User: The target is an RCK C-terminal domain-containing protein: MREWALGAPGRIVTWPAPDAYVLVEGVLLRMRPDPPDMPPGTEVVVGQDTERRSLVAHRAAPGTGDGRAGDE
The starting antibody Fv is: VH: EVQLVESGPSLVKPSQTLSLTCSVTGDSVTSSMWNWIRKFPGNKLEFMGYILKSGFTFYKPSLKSRISITRDTSKNQYFLQLNSVTAEDTATYYCARRYTYTPSDNVGMDYWGQGTSVTVSS VL: DIQMTQTTSSLSASLGDGITISCRASQDIIKLVNWYQQKPDGTVKLLIYYASNLHSGVPSRFSGSGSGTDYSLTISNLEQEDIATYFCQQAFDQNRTFGGGTKLEIK

Computed backbone of the complex, before any changes:
């Protein structure tokens, strides 16, 4: 598991089947999407399925990217 | 603006360690992915490896046994060490940044140093 | 390793022409390809990322296209400063391999 990616923002780049490809800091990672049907372009935050010790992509709330956009 | 400058010896003897420094201005070495690339005689480019914001490293598999990429945040520099060099390591070495803060689909290296020429010879 | 093949190692064209440089990946890389320009003095610039996105400050006469395994860089209205070698690079896996390069000469 790529522990360096935990908590990092990412973007879905393929339709899940059932895993998605996610760009995280310019590195392409494969992980389970949650919810499972996020389209390409969806912003995510990388989490962990601790029971399986694998990465999970969670839908990001607006403004949860890498932190700079929208700071006021 | 971001600027990268490679520095180090231009001549290294076979079996020695090649050590190069990339000095960065205009960005922090903890804020992006930082890469090493080399160009051989004959103009072929080879990706060597990188260090991420987190400190995680990746090395080209054929180099993995003798390469190290590290950084020094206080000097805003990152480094290449290549052990046990041979004449086949003669190349121009580049440091380069991959941008990590704007659109997630920017996977290119947007700033490169000018390159530093290294000859491995007796 | 994912191999990136640029079958044309050099080409010659006239000022004002358009050219297309091809790059083929050994597997589907889902548009994760970048294009770079290396000038004769050795300086390197990013032109195109993610197959078709123009990098900031690059003239609009440069464009990229492709999908799957087949990608191309198009340069229209060639200018003298376009004399360079052009490289594709895949970013699908961590070992970000380059193509062999295509040298452009202006005759």
């Amino acid at each position: 598991m790529r522990e360096w990616a935990l908590g990092a923002p990412g973007r879905i780049v393929t339709w899940p089947a059932p895993d998605a490809y996610v760009l995280v800091e310019g590195v392409l990672l494969r992980m389970r999407p949650d919810p499972p049907d996020m389209p390409p372009g969806t912003e995510v935050v990388v989490g962990q399925d601790t029971e399986r010790r694998s990465l999970v992509a969670h839908r990001a709330a607006p403004g949860t990217g890498d932190g700079r956009a929208g700071d006021e | 603006e971001v600027q990268l400058v490679e520095s180090g010896p231009s001549l290294v003897k076979p079996s020695q360690t090649l050590s190069l420094t990339c000095s960065v201005t205009g960005d922090s070495v903890t804020s992006s992915m930082w890469n090493w690339i080399r160009k051989f005689p004959g103009n072929k480019l080879e990706f060597m490896g990188y260090i991420l914001k987190s400190g995680f490293t990746f090395y080209k598999p054929s180099l993995k046994s003798r390469i190290s990429i590290t950084r020094d945040t206080s000097k805003n520099q990152y480094f290449l060490q290549l052990n046990s060099v041979t004449a086949e390591d003669t190349a121009t070495y580049y440091c380069a940044r991959r941008y990590t803060y704007t659109p997630s689909d920017n996977v290119g290296m947007d700033y490169w140093g000018q390159g530093t020429s290294v000859t491995v010879s007796s | 390793d994912i191999q990136m093949t640029q079958t044309t190692s050099s080409l010659s064209a006239s000022l004002g022409d358009g050219i297309t440089i091809s790059c083929r990946a050994s597997q589907d890389i889902i548009k994760l390809v970048n294009w770079y320009q290396q000038k004769p003095d050795g300086t390197v610039k990013l032109l195109i990322y993610y197959a078709s996105n123009l990098h900031s400050g690059v003239p609009s006469r440069f464009s990229g296209s492709g999908s799957g395994t087949d990608y191309s860089l198009t340069i229209s209205n060639l200018e003298q400063e376009d004399i360079a070698t052009y490289f594709c690079q895949q970013a699908f896996d961590q070992n970000r391999t380059f193509g062999g390069g295509t040298k452009l000469e202006i005759k």
Where do they meet?

Model: The heavy chain meets target Trp4, Arg11, Arg68 and the stretch around the Glu25–Gly26 loop. The light chain covers target Tyr21, Leu23 and Leu28 and also reaches Gly26. Numbering is sequential along each chain. All structures and binding effects here are computed, not measured in a laboratory.

User: What do heavy p.Tyr101Arg and p.Ser104Gln do?

Model: Predicted binding is greatly reduced. Originally, heavy Tyr101 lies against target Arg68 and heavy Ser104 hydrogen-bonds to target Arg11. The mutant cannot be placed reliably. A new positive charge beside Arg68 may be repelled, though either substitution could be responsible.

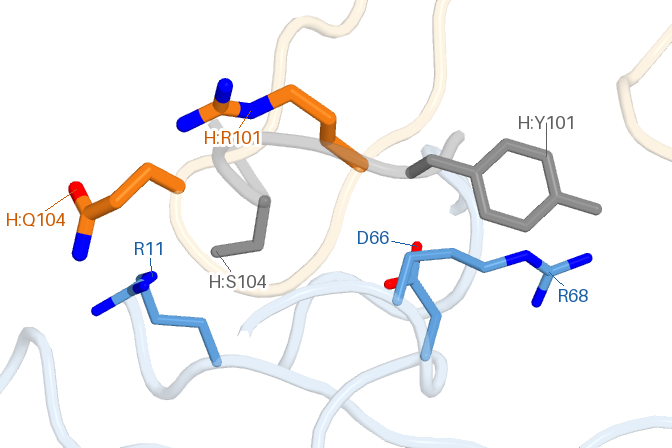
Heavy p.Tyr101Arg and p.Ser104Gln overlaid on the earlier pose near target Arg11 and Arg68, with old side chains gray, new ones orange and target residues blue. Dashes in these pictures mark polar contacts in a single prediction; the text follows the consensus of the predictions, so the two can differ.

User: And light p.Ile30Glu with p.Phe92Trp?

Model: This mutant ranks far lower, and its position is uncertain. Both original side chains rest on target Tyr21 and Leu28. That greasy patch may tolerate glutamate's charge or tryptophan's bulk poorly.

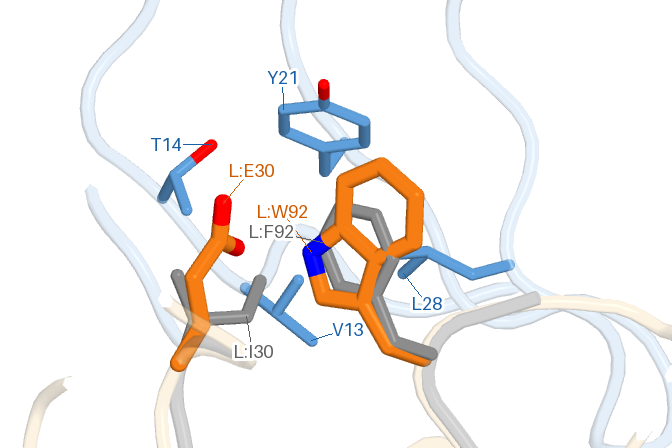
Light p.Ile30Glu and p.Phe92Trp overlaid on the earlier pose near target Tyr21 and Leu28.

User: What about heavy p.Val107Phe?

Model: By the model, it is much less likely to bind. The valine, in CDR-H3, fits against target Leu23 and Gly26. Phenylalanine yields no dependable pose, perhaps because its ring needs too much room.

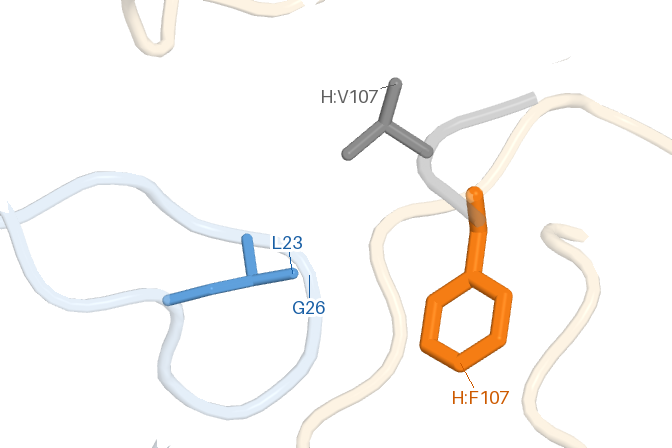
Heavy p.Val107Phe with target Leu23 and Gly26.

User: How does light p.Arg96Tyr fare?

Model: It ranks lower. The CDR-L3 arginine hydrogen-bonds to the backbone of target Gly26. The mutant's placement is unclear, but tyrosine probably cannot reproduce the reach and geometry of that flexible donor.

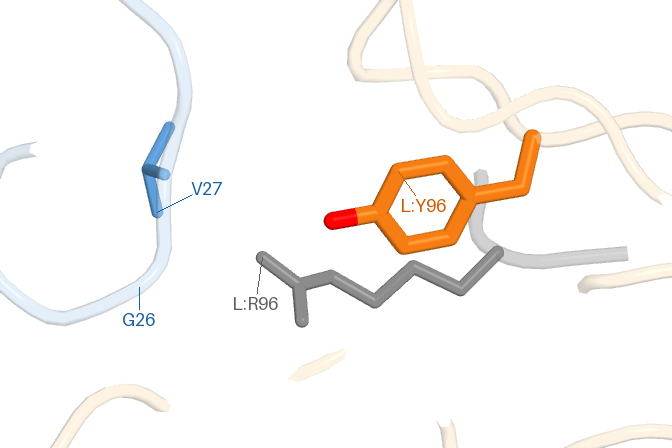
Light p.Arg96Tyr with target Gly26 and Val27.

User: Take heavy p.Leu52Met and p.Ser54Asn with light p.Gln94His.

Model: Predicted binding is reduced. Heavy Leu52 contacts target Trp4 and Val27, heavy Ser54 grazes Trp4, and light Gln94 hydrogen-bonds to target Arg2. With no trustworthy pose for the mutant, the cause stays open.

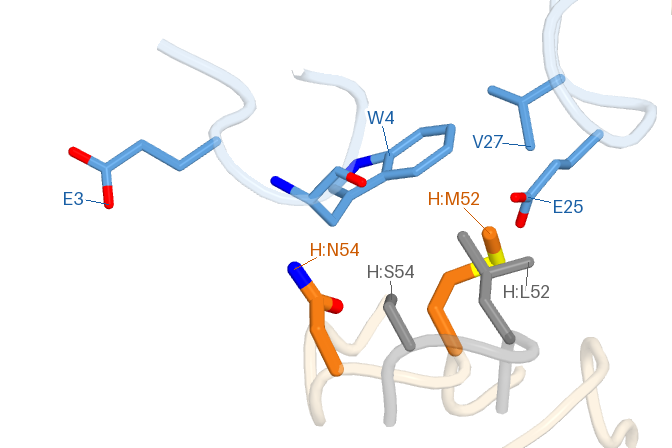
Heavy p.Leu52Met and p.Ser54Asn with target Trp4, Glu25 and Val27.

User: What happens with heavy p.Phe56Met?

Model: The mutant ranks much lower and has no settled pose. The CDR-H2 phenylalanine lies against target Trp4, whose flat ring seems to prefer an aromatic partner to a flexible chain.

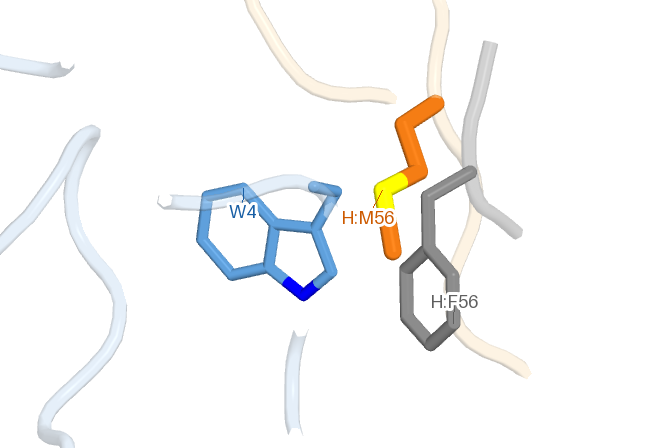
Heavy p.Phe56Met with target Trp4.

User: And heavy p.Pro103Asn?

Model: Predicted binding is improved, making this the best design so far. The proline has no lasting target contact, and asparagine only brushes target Arg11. Heavy Tyr50 gains contact with target Val27, while heavy Ser104 loses its packing against Arg11. Removing proline's backbone constraint may let CDR-H3 settle differently.

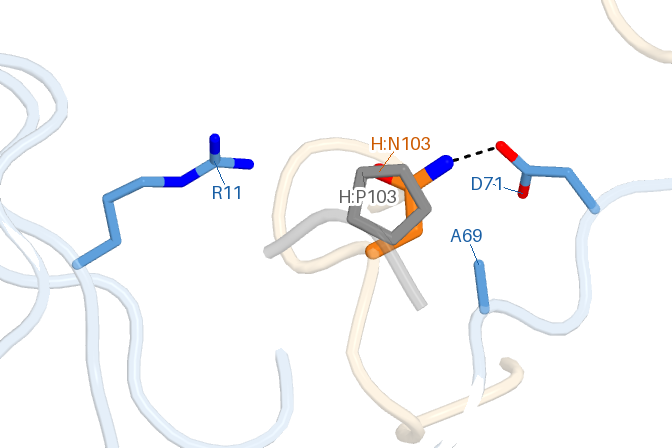
Heavy p.Pro103Asn with target Arg11, Ala69 and Asp71.

User: On that design, what about light p.Tyr50Gly, p.Ser56Asn and p.Ala91Val?

Model: Predicted binding is sharply reduced. The originals only skim target Val13, Asp71 and Leu28, respectively, and the mutant cannot be positioned with confidence. Such faint contacts do not explain the drop.

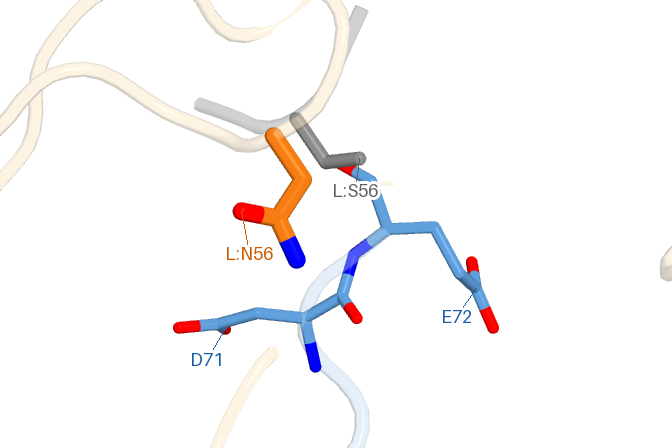
Light p.Ser56Asn overlaid on the earlier pose near target Asp71 and Glu72.

User: How about heavy p.Phe56Tyr with p.Thr102Ser?

Model: The pair ranks higher, and both join Asn103 in the best design so far. Tyrosine keeps a ring against target Trp4, consistent with an aromatic preference. The smaller serine trades threonine's packing on target Gly67 for glancing contacts with Asp66, Arg68 and Asp71. Either substitution could supply the gain.

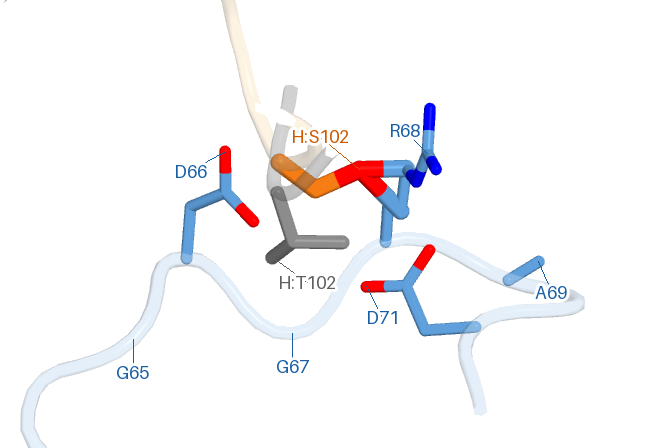
Heavy p.Thr102Ser with target Asp66, Gly67, Arg68 and Asp71.

User: What does heavy p.Ser32Asn do?

Model: The model finds it far less likely to bind. Neither side chain at this CDR-H1 position holds a target contact. Heavy Arg98 gains a hydrogen bond to the backbone of target Gly26, and light Leu32 loses target Leu23, but these shifts hardly account for so large an effect.

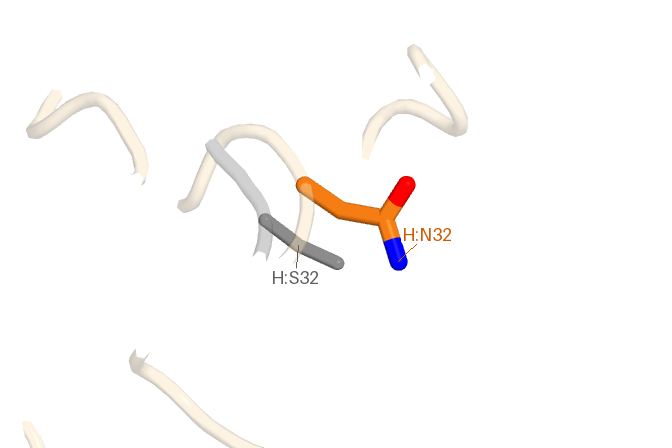
Heavy p.Ser32Asn, with no target residue close enough to draw.

User: And heavy p.Tyr50Met, p.Ser102Lys and p.Asp105Asn?

Model: Together they rank lower. Lysine packs against target Gly67 and asparagine against target Leu23, where their predecessors make only faint contacts. Heavy Met33 and Val107 also gain contacts with target Glu25 and Gly26, respectively. Methionine, however, scarcely reaches target Val27, which the tyrosine covers. That loss may outweigh the additions.

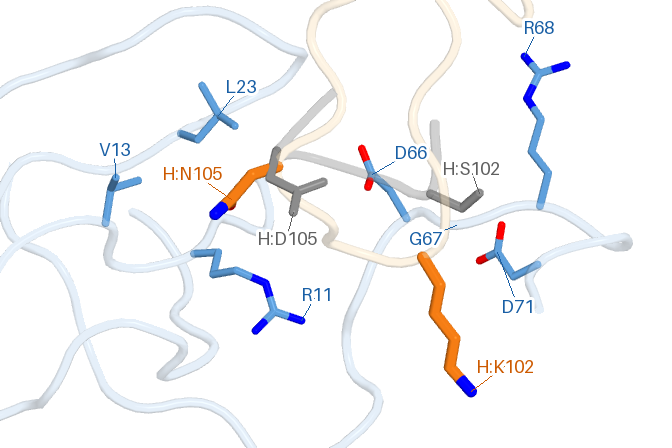
Heavy p.Ser102Lys and p.Asp105Asn with target Leu23, Asp66 and Gly67.

User: What about heavy p.Arg98Thr and p.Ser102Lys with light p.Leu32Phe?

Model: Predicted binding is improved, and all three enter the best design so far. Threonine gives up arginine's contacts with target Glu25 and Gly26, while the backbones of heavy Lys53 and Ser54 now hydrogen-bond to Glu25. Removing the long arginine may make room for them. The backbone of heavy Lys102 bonds to target Arg11 and Asp66. Light Phe32 keeps target Leu28 and exchanges Leu23 for Val13, a nonpolar surface suited to a ring. No substitution earns sole credit, and Lys102 also appears in the preceding, lower-ranked mutant.

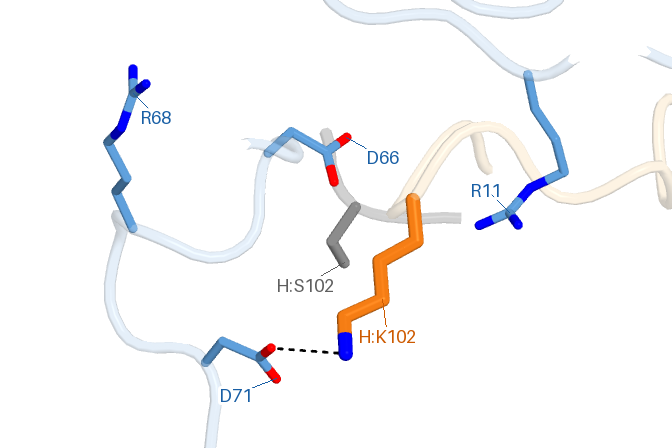
Heavy p.Ser102Lys with target Arg11, Asp66, Arg68 and Asp71.

User: How do heavy p.Lys53Gln, p.Tyr99Asn and p.Asp105Asn fare?

Model: This mutant is more likely to bind, by the model, and becomes the best design so far. Glutamine keeps the packing and backbone bond to target Glu25 but loses lysine's salt bridge to target Asp66, so that bridge appears dispensable. Heavy position 99 has no stable contact either way. Heavy Asn105 brushes target Val13 as well as Leu23, where a neutral side chain may sit more comfortably than aspartate. Heavy Thr100 gains target Gly26, and heavy Val107 loses Leu23. The individual contributions remain unresolved.

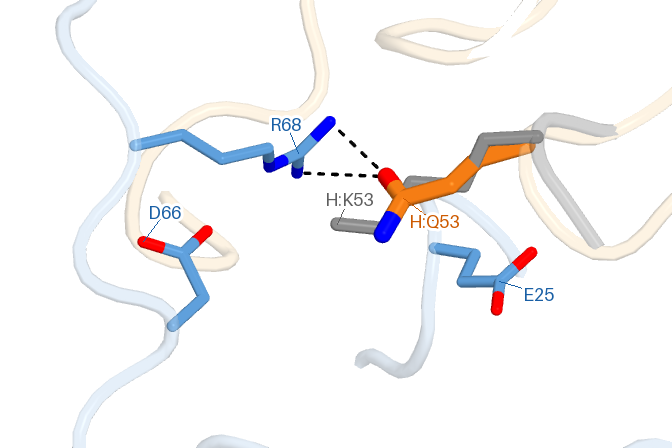
Heavy p.Lys53Gln with target Glu25, Asp66 and Arg68.

User: Take heavy p.Val107Asn and p.Asp110Ser with light p.Arg96Ser.

Model: Predicted binding is reduced. Heavy Asn107 keeps valine's contact with target Gly26 and adds a bond to its backbone, but the short light Ser96 loses arginine's bond there. Heavy position 110 makes no regular contact before or after. Heavy Gln53, Ser54 and Thr100 each lose a contact with target Glu25 or Gly26, suggesting a looser hold on that loop.

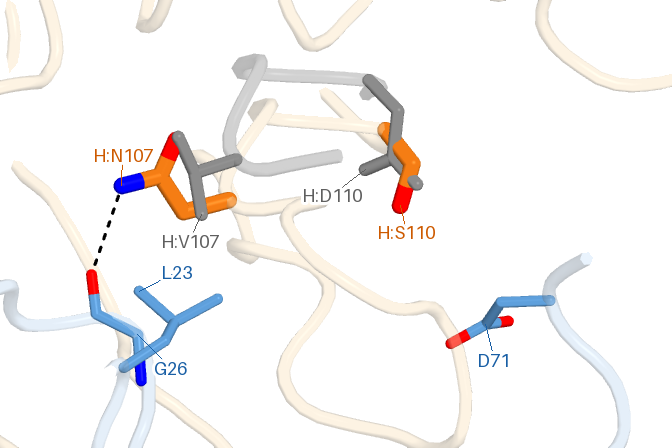
Heavy p.Val107Asn and p.Asp110Ser with target Leu23, Gly26 and Asp71.

User: And heavy p.Ser54Met and p.Tyr101Ile with light p.Arg96Leu?

Model: They rank far lower, and the pose moves. Methionine packs against target Trp4 and Glu25, keeping the backbone bond to Glu25 but losing serine's hydroxyl bond. Isoleucine merely grazes target Ala69, whereas tyrosine covers Arg68 and Gly70. Leucine's side chain cannot hydrogen-bond to target Gly26. Heavy Lys102 and Asn103 also lose contacts along target Pro9–Arg11. These losses plausibly add up.

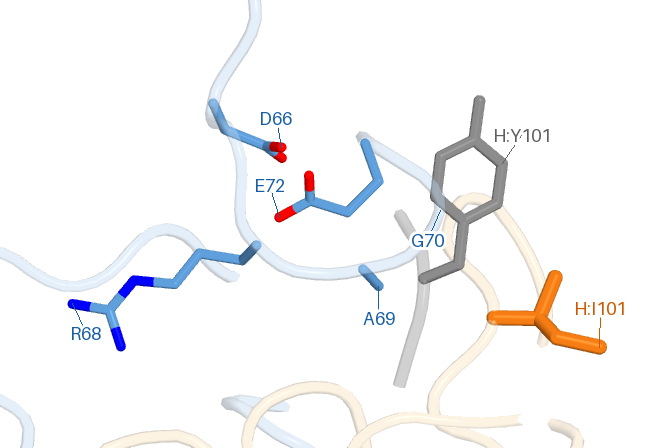
Heavy p.Tyr101Ile with target Arg68, Ala69 and Gly70.

User: Which design is best overall, and what does this target want?

Model: The best carries heavy p.Lys53Gln, p.Phe56Tyr, p.Arg98Thr, p.Tyr99Asn, p.Thr102Lys, p.Pro103Asn and p.Asp105Asn, plus light p.Leu32Phe. It ranks far above the start, with a confidently predicted interface.

Its sequence is: VH: EVQLVESGPSLVKPSQTLSLTCSVTGDSVTSSMWNWIRKFPGNKLEFMGYILQSGYTFYKPSLKSRISITRDTSKNQYFLQLNSVTAEDTATYYCARTNTYKNSNNVGMDYWGQGTSVTVSS VL: DIQMTQTTSSLSASLGDGITISCRASQDIIKFVNWYQQKPDGTVKLLIYYASNLHSGVPSRFSGSGSGTDYSLTISNLEQEDIATYFCQQAFDQNRTFGGGTKLEIK

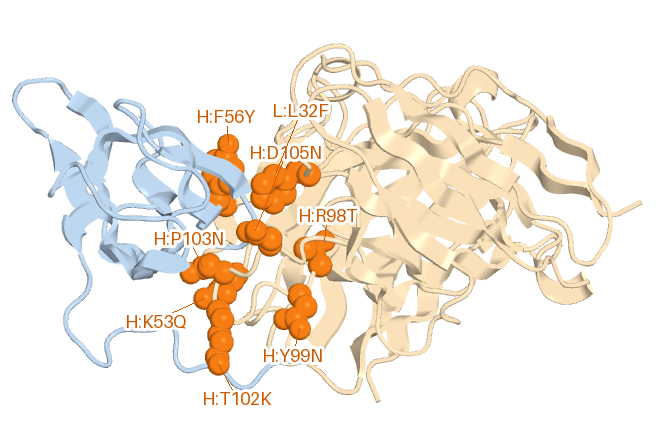
The whole final complex, with the target pale blue, the binder pale orange and side chains differing from the start as orange spheres.

The predictions favor hydrogen bonds around the target's Glu25–Gly26 loop, from heavy Gln53, Ser54 and Asn103 and light Arg96. Every mutant replacing that arginine ranks lower. Heavy Asn103 also reaches the backbone of target Pro9, beside the backbone bond from heavy Lys102 to target Arg11.

Around this polar center, they favor aromatic and nonpolar packing: a ring at heavy 56 and heavy Leu52 against target Trp4, heavy Tyr50 on Val27, heavy Tyr101 on Arg68, and light Ile30, Phe32 and Phe92 across the patch formed by Tyr21, Leu23 and Leu28.

They disfavor a bulky ring at heavy 107, methionine at heavy 56, proline at heavy 103 and asparagine at heavy 32. Charge at light 30 or heavy 101 also looks risky, though that evidence comes only from combined substitutions.